Engineer: The target is a bacterial homolog of the transcriptional repressor SmtB: MSDCQRPNRPESLPPEHIPRVEELQTVSVLFKQLSDASRLRIFWLLCHCEACGTELAGIVEMTPPAVAHHLRLLRSSHLLVSRREGKEVYYRAADTAQSQALHHMIEEMVEISCPRDGRR

The starting design is a nanobody: QLQLVESGGGLVQPGGSLRLSCEASGFTVSFNTMYWYRQAPGKQRELVAFIHKDGIIVYADSVKGRFTISRDNAKNTVYLQMNSLRPEDTAIYYCVTSIERGGEYDRYWGKGTPVTVSS

Backbone model:
Amino acid sequence: MSDCQRPNRPESLPPEHIPRVEELQTVSVLFKQLSDASRLRIFWLLCHCEACGTELAGIVEMTPPAVAHHLRLLRSSHLLVSRREGKEVYYRAADTAQSQALHHMIEEMVEISCPRDGRR
Amino acid sequence: QLQLVESGGGLVQPGGSLRLSCEASGFTVSFNTMYWYRQAPGKQRELVAFIHKDGIIVYADSVKGRFTISRDNAKNTVYLQMNSLRPEDTAIYYCVTSIERGGEYDRYWGKGTPVTVSS
Repeated sequence: MSDCQRPNRPESLPPEHIPRVEELQTVSVLFKQLSDASRLRIFWLLCHCEACGTELAGIVEMTPPAVAHHLRLLRSSHLLVSRREGKEVYYRAADTAQSQALHHMIEEMVEISCPRDGRR
Repeated sequence: QLQLVESGGGLVQPGGSLRLSCEASGFTVSFNTMYWYRQAPGKQRELVAFIHKDGIIVYADSVKGRFTISRDNAKNTVYLQMNSLRPEDTAIYYCVTSIERGGEYDRYWGKGTPVTVSS
């Protein structure tokens, strides 16, 4: 089904069709967000709370400019939403299928990679 | 009408303990992320801890191992158990939540409960 509110949008890819490289580029950009452990940790936190950069810095033991860098990257990939409250900008994970899928993948991959009971 | 009422603050000696309570009305604690913040005189406010609606708990590094956040869903109340208190824990402590109403998220703050840690 085409998006009537965006006349230039292409139709959805048919289920049995190999996705085009262009269609996978958006997915690739989202996965690049996962390539930095600090950014991953900030995203995970924002799946569970709403916070501004200075508050996050106090939780993750990073400088505010370092946190701001990761927030800009996550925001530009549409993984976060924000709102202004006074002089501060508060962030939380976007309530989208992409953000929810990445959140669940992070939790599953951590369990696979670092099992809490050790490896036999 | 959303309301957050903190209690349990007071004067305590270093090494002592206090338990703060936050009774909520007008919304359900277990459906929302609940936060504890603090602000010492002349300092920026600090996020101390939160409990997410799914039960995930996070603490600021400065209080890890000394403070415990919890909730009692039957009483619609959130707690902050503060142990091994230090003078630097002196602050006004606030219960906070963010709630979506009419498509916008708003923050709701309690009045605060003062905690003083001194000899």

How does it sit?

Analyst: Every structure and binding change here is computed from modelled interfaces, not measured. Numbering is sequential along each chain, with no antibody scheme. The binder's CDR2 lies against target W44, L45 and H48, on a helix. CDR1 hydrogen-bonds to the backbone of target H48 and E50, while CDR3 reaches E50 and the target's strand residues R83, E85, Y90 and R92. Binder framework residues Y37, R45 and L47 gather around target E55.

Engineer: Binder V58, in CDR2, rests against target W44 and L45. Is V58G worth it?

Analyst: Probably not; binding is predicted to fall sharply. No reliable pose emerges. Glycine removes the side chain covering that hydrophobic patch and may also loosen the backbone.

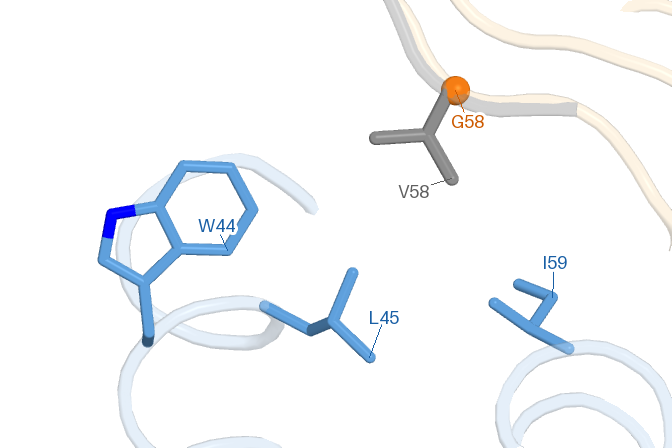
V58G overlaid on the parent pose near target W44, L45 and I59, with the old side chain gray, the new residue orange and the target blue. Dashes in these pictures mark polar contacts in a single prediction; the text follows the consensus of the predictions, so the two can differ.

Engineer: In CDR3, Y105 lies against target R83 and R92, and its backbone hydrogen-bonds to R83. Is binding enhanced by Y105N?

Analyst: No, it is predicted to diminish. The asparagine only grazes target E85, and binder R45 loses its salt bridge to target E55. A small amide probably cannot replace a broad ring against long arginine side chains.

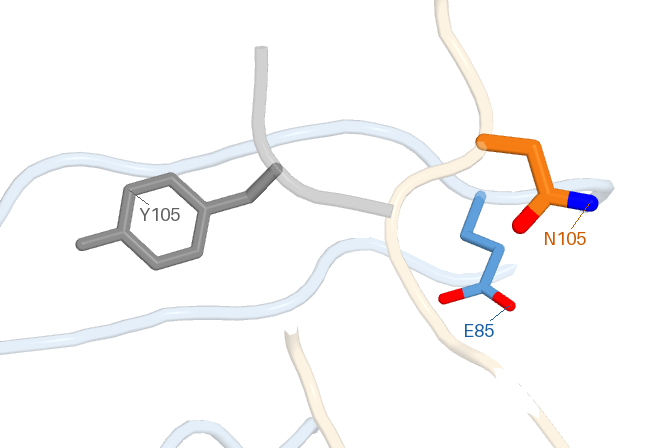
Y105N near target E85, with the parent overlaid on the new pose.

Engineer: I56 in CDR2 touches target W44 and H48. Does I56V leave binding unchanged?

Analyst: No, predicted binding goes up, and this becomes the parent sequence. Valine keeps both neighbours, although the salt bridge from binder R45 to target E55 drops out. The smaller side chain may fit more easily, but the contacts don't explain the gain.

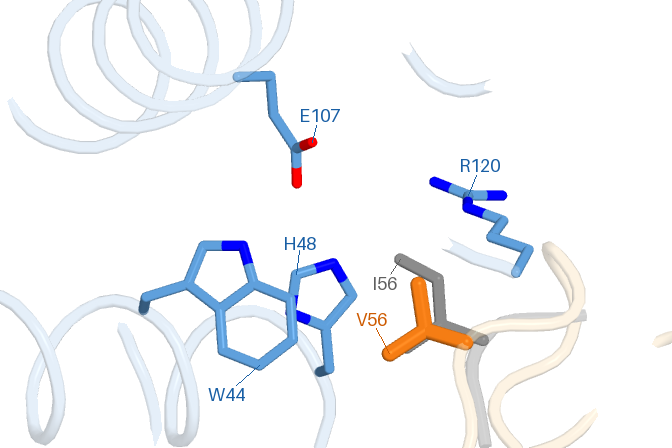
I56V with target W44, H48, E107 and R120.

Engineer: Binder R107 forms a salt bridge with target E50, hydrogen-bonds to its backbone and leans on target E85 and Y90. Binder Y105 covers target R83 and R92. What would you anticipate from Y105V+R107N?

Analyst: A large decline in predicted binding, with no dependable pose. Shortening both side chains probably strips CDR3 of packing and charge pairing, though their shares can't be separated.

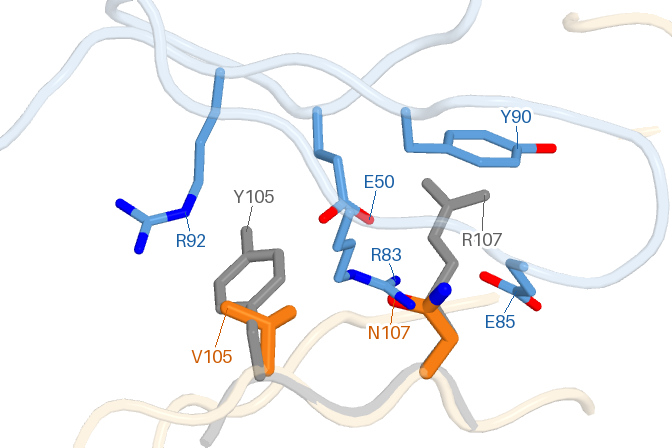
Y105V+R107N overlaid on the parent pose near target E50, R83, E85, Y90 and R92.

Engineer: F50 in CDR2 nestles against target L45, H48 and C49. I'm thinking about F50N. Worth it?

Analyst: Probably not; binding is expected to drop steeply. The binder can't be placed with confidence. A short polar amide is likely a poor substitute for a phenyl ring on this largely nonpolar surface.

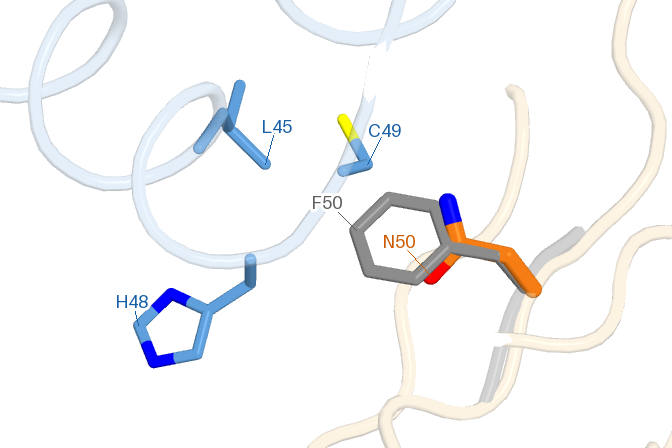
F50N overlaid on the parent pose beside target L45, H48 and C49.

Engineer: Y35 in CDR1 touches target C49 and hydrogen-bonds to the backbone of target E50, while H52 in CDR2 meets target H48. Does Y35E+H52Y enhance binding?

Analyst: No, modelled binding is diminished. The binder sits differently, with E35 forming a salt bridge to target R92 and Y52 against target D95 and Q100. These contacts apparently don't repay the lost ones, and either edit could be responsible.

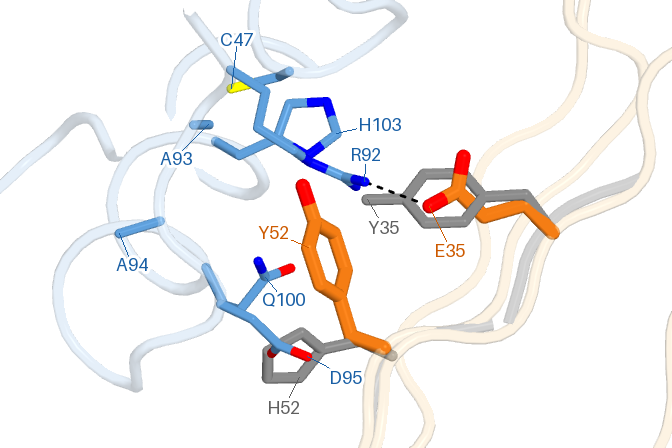
Y35E+H52Y with target residues including R92, D95 and Q100, the parent overlaid on the new pose.

Engineer: Binder R107 pairs with target E50 but also sits near the positive target R83. Does R107Y leave binding unchanged?

Analyst: No, computed binding goes down. In an altered pose, tyrosine hydrogen-bonds to target E50 and lies against it and target R83. The salt bridge seems to be worth more than relief from the neighbouring like charge.

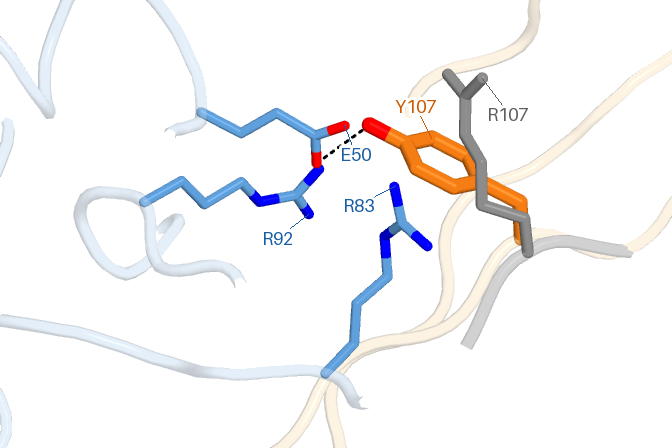
R107Y with target E50, R83 and R92, the parent overlaid on the new pose.

Engineer: In CDR2, F50 covers target L45, H48 and C49, whereas Y59 just brushes target I59. What would you expect from F50Q+Y59V?

Analyst: A steep predicted decline. The pose changes, and neither new residue holds a lasting contact. Given F50N, losing the phenyl ring is a plausible cause, but this design doesn't isolate it.

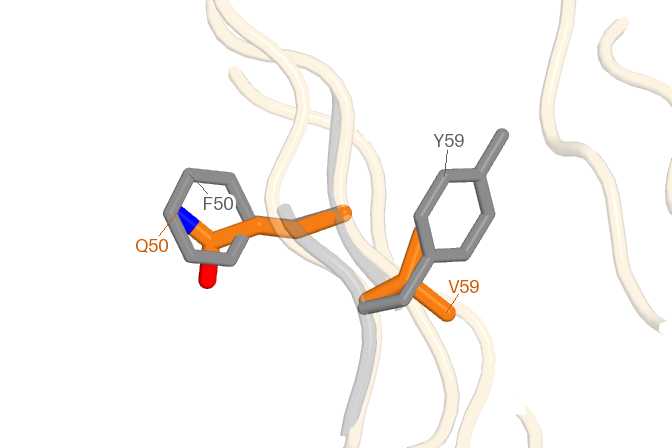
F50Q+Y59V with the parent overlaid on the new pose and no target residue near enough to draw.

Engineer: Is F50T alone worth trying, against that same patch of target L45, H48 and C49?

Analyst: Probably not; a large loss of binding is predicted. The binder shifts, and threonine has no consistent partner on the target. Its methyl group presumably can't fill the space the ring occupies.

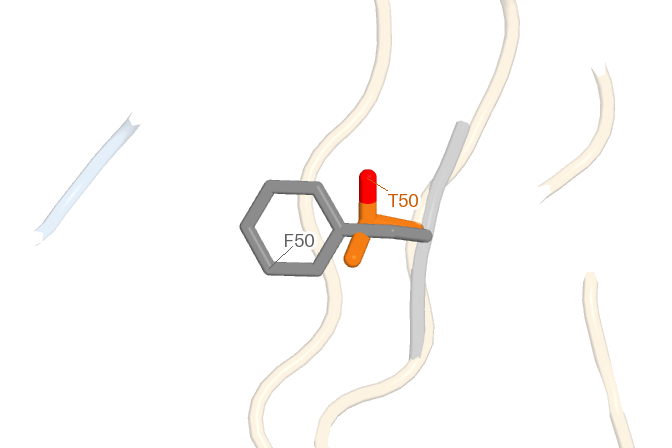
F50T with the parent overlaid on the new pose and no target residue within drawing range.

Engineer: Binder Y59 skims target I59, and binder Y105 rests on target R83 and R92. Is binding enhanced by Y59I+Y105L?

Analyst: No, it is expected to weaken. The binder's new isoleucine makes no stable contact. Leucine meets target E50 and R92, with a backbone hydrogen bond to target R83, while binder D61 loses its backbone bond to target G58. The cost could come from either edit.

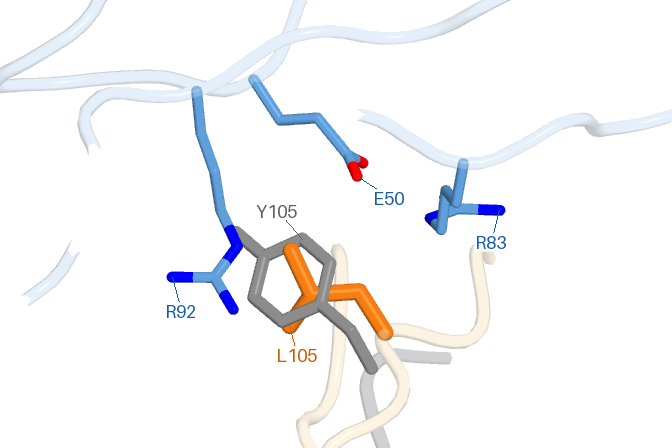
Y105L with target E50, R83 and R92.

Engineer: D54 in CDR2 hardly reaches target H48, and S98 in CDR3 hydrogen-bonds to target E50. Does D54I+S98D leave binding as it is?

Analyst: No, predicted binding goes down. In a different pose, the isoleucine touches target Q100 and the aspartate forms a salt bridge with target R92. Repulsion from target E50 may displace the new aspartate, though losing binder D54 could matter too.

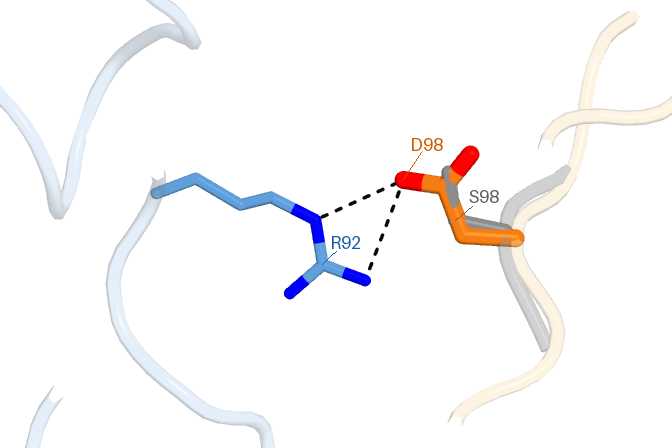
S98D with target R92, the parent overlaid on the new pose.

Engineer: T33 in CDR1 hydrogen-bonds to the backbone of target H48, and binder V56 contacts target W44 and H48. What do you anticipate for T33S+V56I?

Analyst: A large decline in modelled binding, without a trustworthy pose. V56I restores the starting residue, so only T33S separates this from the starting design, which does have a pose. That suggests threonine's methyl group matters, perhaps by steadying CDR1.

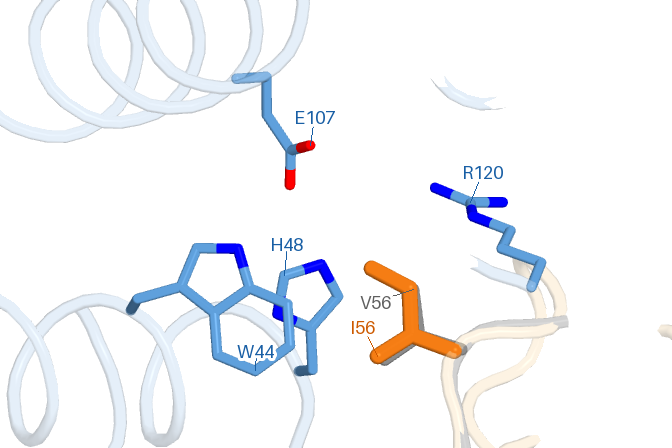
V56I overlaid on the parent pose near target W44, H48, E107 and R120.

Engineer: In the parent sequence, V58 touches target W44, L45 and I59. Would V58A be worthwhile?

Analyst: Probably not; binding is predicted to fall a long way. As with glycine, no convincing pose appears. Alanine lacks glycine's extra flexibility, so lost hydrophobic bulk is the likelier explanation for both.

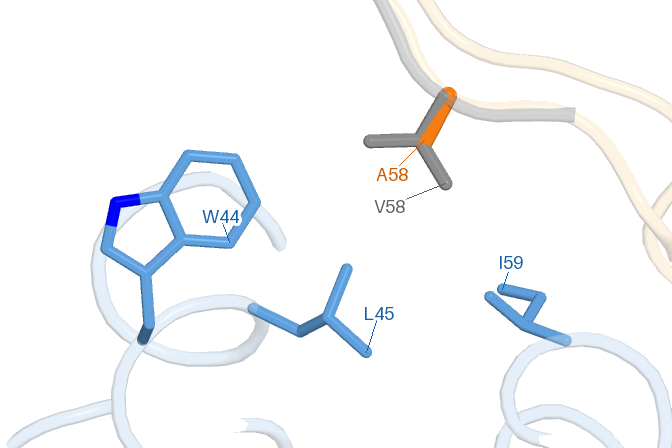
V58A overlaid on the parent pose beside target W44, L45 and I59.

Engineer: Binder V56 sits against target W44 and H48, while E100 in CDR3 has no regular partner. Does V56L+E100D enhance binding?

Analyst: No, predicted binding is essentially unaltered, so the parent sequence stays. Leucine keeps the same neighbours, and aspartate remains unengaged. Binder F50 loses touch with target L45, and binder V58 with target W44, so the larger leucine may be trading its neighbours' packing for its own.

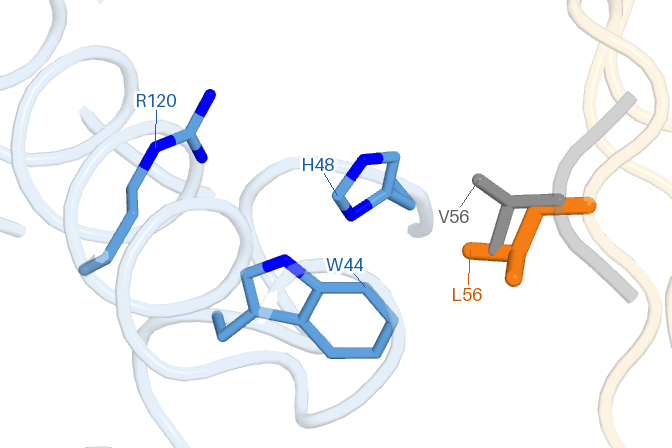
V56L with target W44, H48 and R120.

Engineer: Binder D54 makes only glancing contact with target H48. Does D54G leave binding unchanged?

Analyst: No, computed binding goes down sharply, and the pose is uncertain. So faint a contact doesn't explain that. Aspartate may help shape the CDR2 turn, which a glycine next to binder G55 could make too flexible.

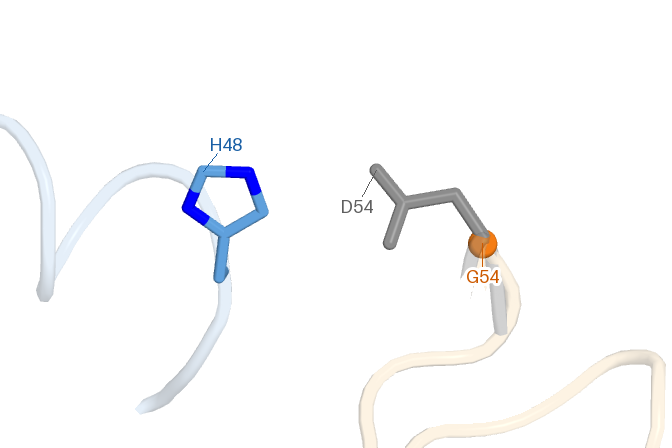
D54G overlaid on the parent pose near target H48.

Engineer: In CDR3, S98 hydrogen-bonds to target E50, and D106 has no persistent contact. What outcome would you anticipate for S98V+D106S?

Analyst: A predicted improvement, and both edits join I56V in the parent sequence. Valine presses against target E50, and serine lightly touches target R83 and E85. The backbone of binder Y105 gains a hydrogen bond to target R83, while binder T33 loses its bond to target H48. CDR3 may settle more snugly, but neither edit can take the credit alone.

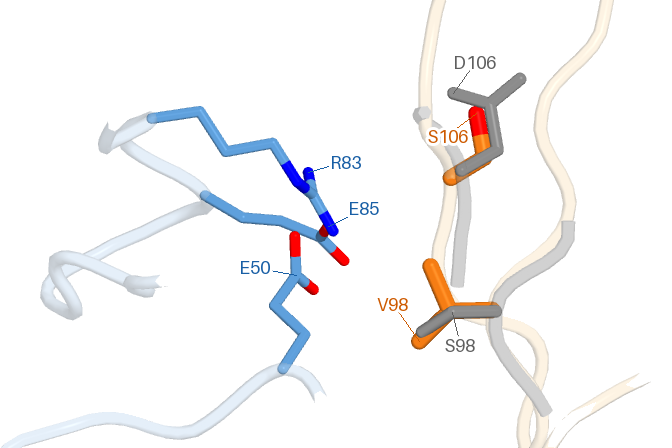
S98V+D106S with target E50, R83 and E85.

Engineer: Binder H52 leans on target H48. I'm considering H52D. Worth it?

Analyst: Probably, yes. A gain in binding is predicted, and the edit is carried into the parent sequence. Aspartate stays against target H48 and adds a hydrogen bond to it, while binder T33 regains its bond to that residue's backbone. A compact carboxylate plausibly suits the target histidine better than another imidazole does.

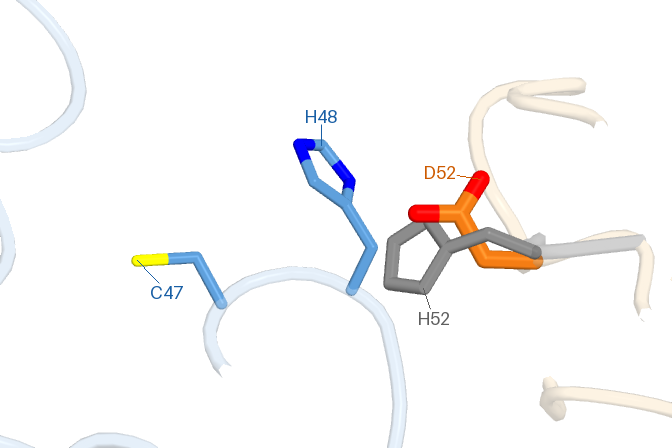
H52D with target C47 and H48.

Engineer: In this parent sequence, F50 still contacts target L45, H48 and C49. Is binding enhanced by F50T here?

Analyst: No, it is predicted to diminish, though less severely than in the earlier background. Threonine reaches only target C49, and binder T33 loses its bond to target H48. The intervening edits may cushion the loss, but threonine still seems too small to span the patch.

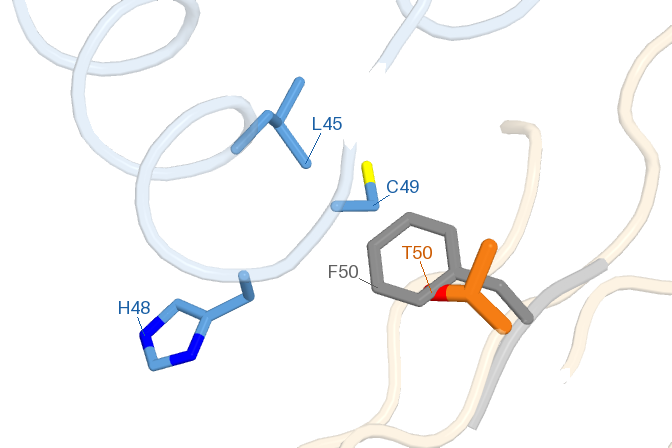
F50T with target L45, H48 and C49.

Engineer: Which design ranks highest overall?

Analyst: The one carrying H52D+I56V+S98V+D106S: QLQLVESGGGLVQPGGSLRLSCEASGFTVSFNTMYWYRQAPGKQRELVAFIDKDGVIVYADSVKGRFTISRDNAKNTVYLQMNSLRPEDTAIYYCVTVIERGGEYSRYWGKGTPVTVSS

It is predicted to bind far better than the starting design, and its interface is modelled with confidence.

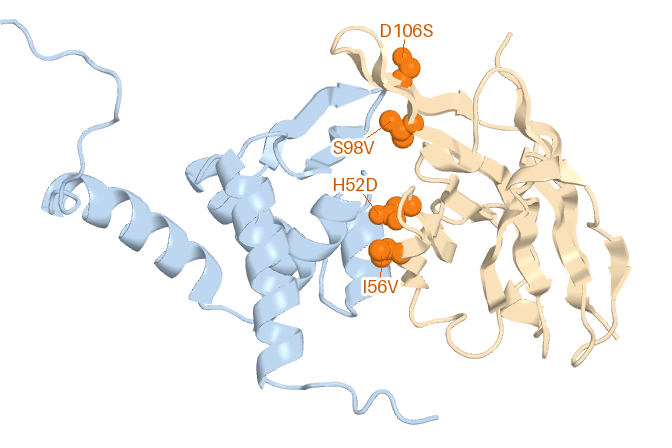
The whole final complex, with the target pale blue, the binder pale orange and the side chains that differ from the start as orange spheres.

Engineer: So what does this target want from a binder?

Analyst: The predictions favor hydrophobic cover from CDR2 over target W44, L45, H48 and C49. That means an aromatic ring at binder position 50 and valines at 56 and 58, with 56 the more forgiving about size. Beside them, they favor hydrogen bonds from binder D52 and T33 to target H48, and binder Y35 bonds to the backbone of target E50.

In CDR3, the favored arrangement has Y105 spread over target R83 and R92, the positive R107 paired with target E50, and V98 together with S106. Framework Y37, R45 and L47 engage target E55, though no edit tests them.

The predictions argue against small or polar residues at binder position 50, trimming 58, and giving up the ring at 105 or the charge at 107. They also disfavor serine at 33 and glycine at 54, so even a conservative edit, or one at a residue that scarcely meets the target, can be costly in predicted binding.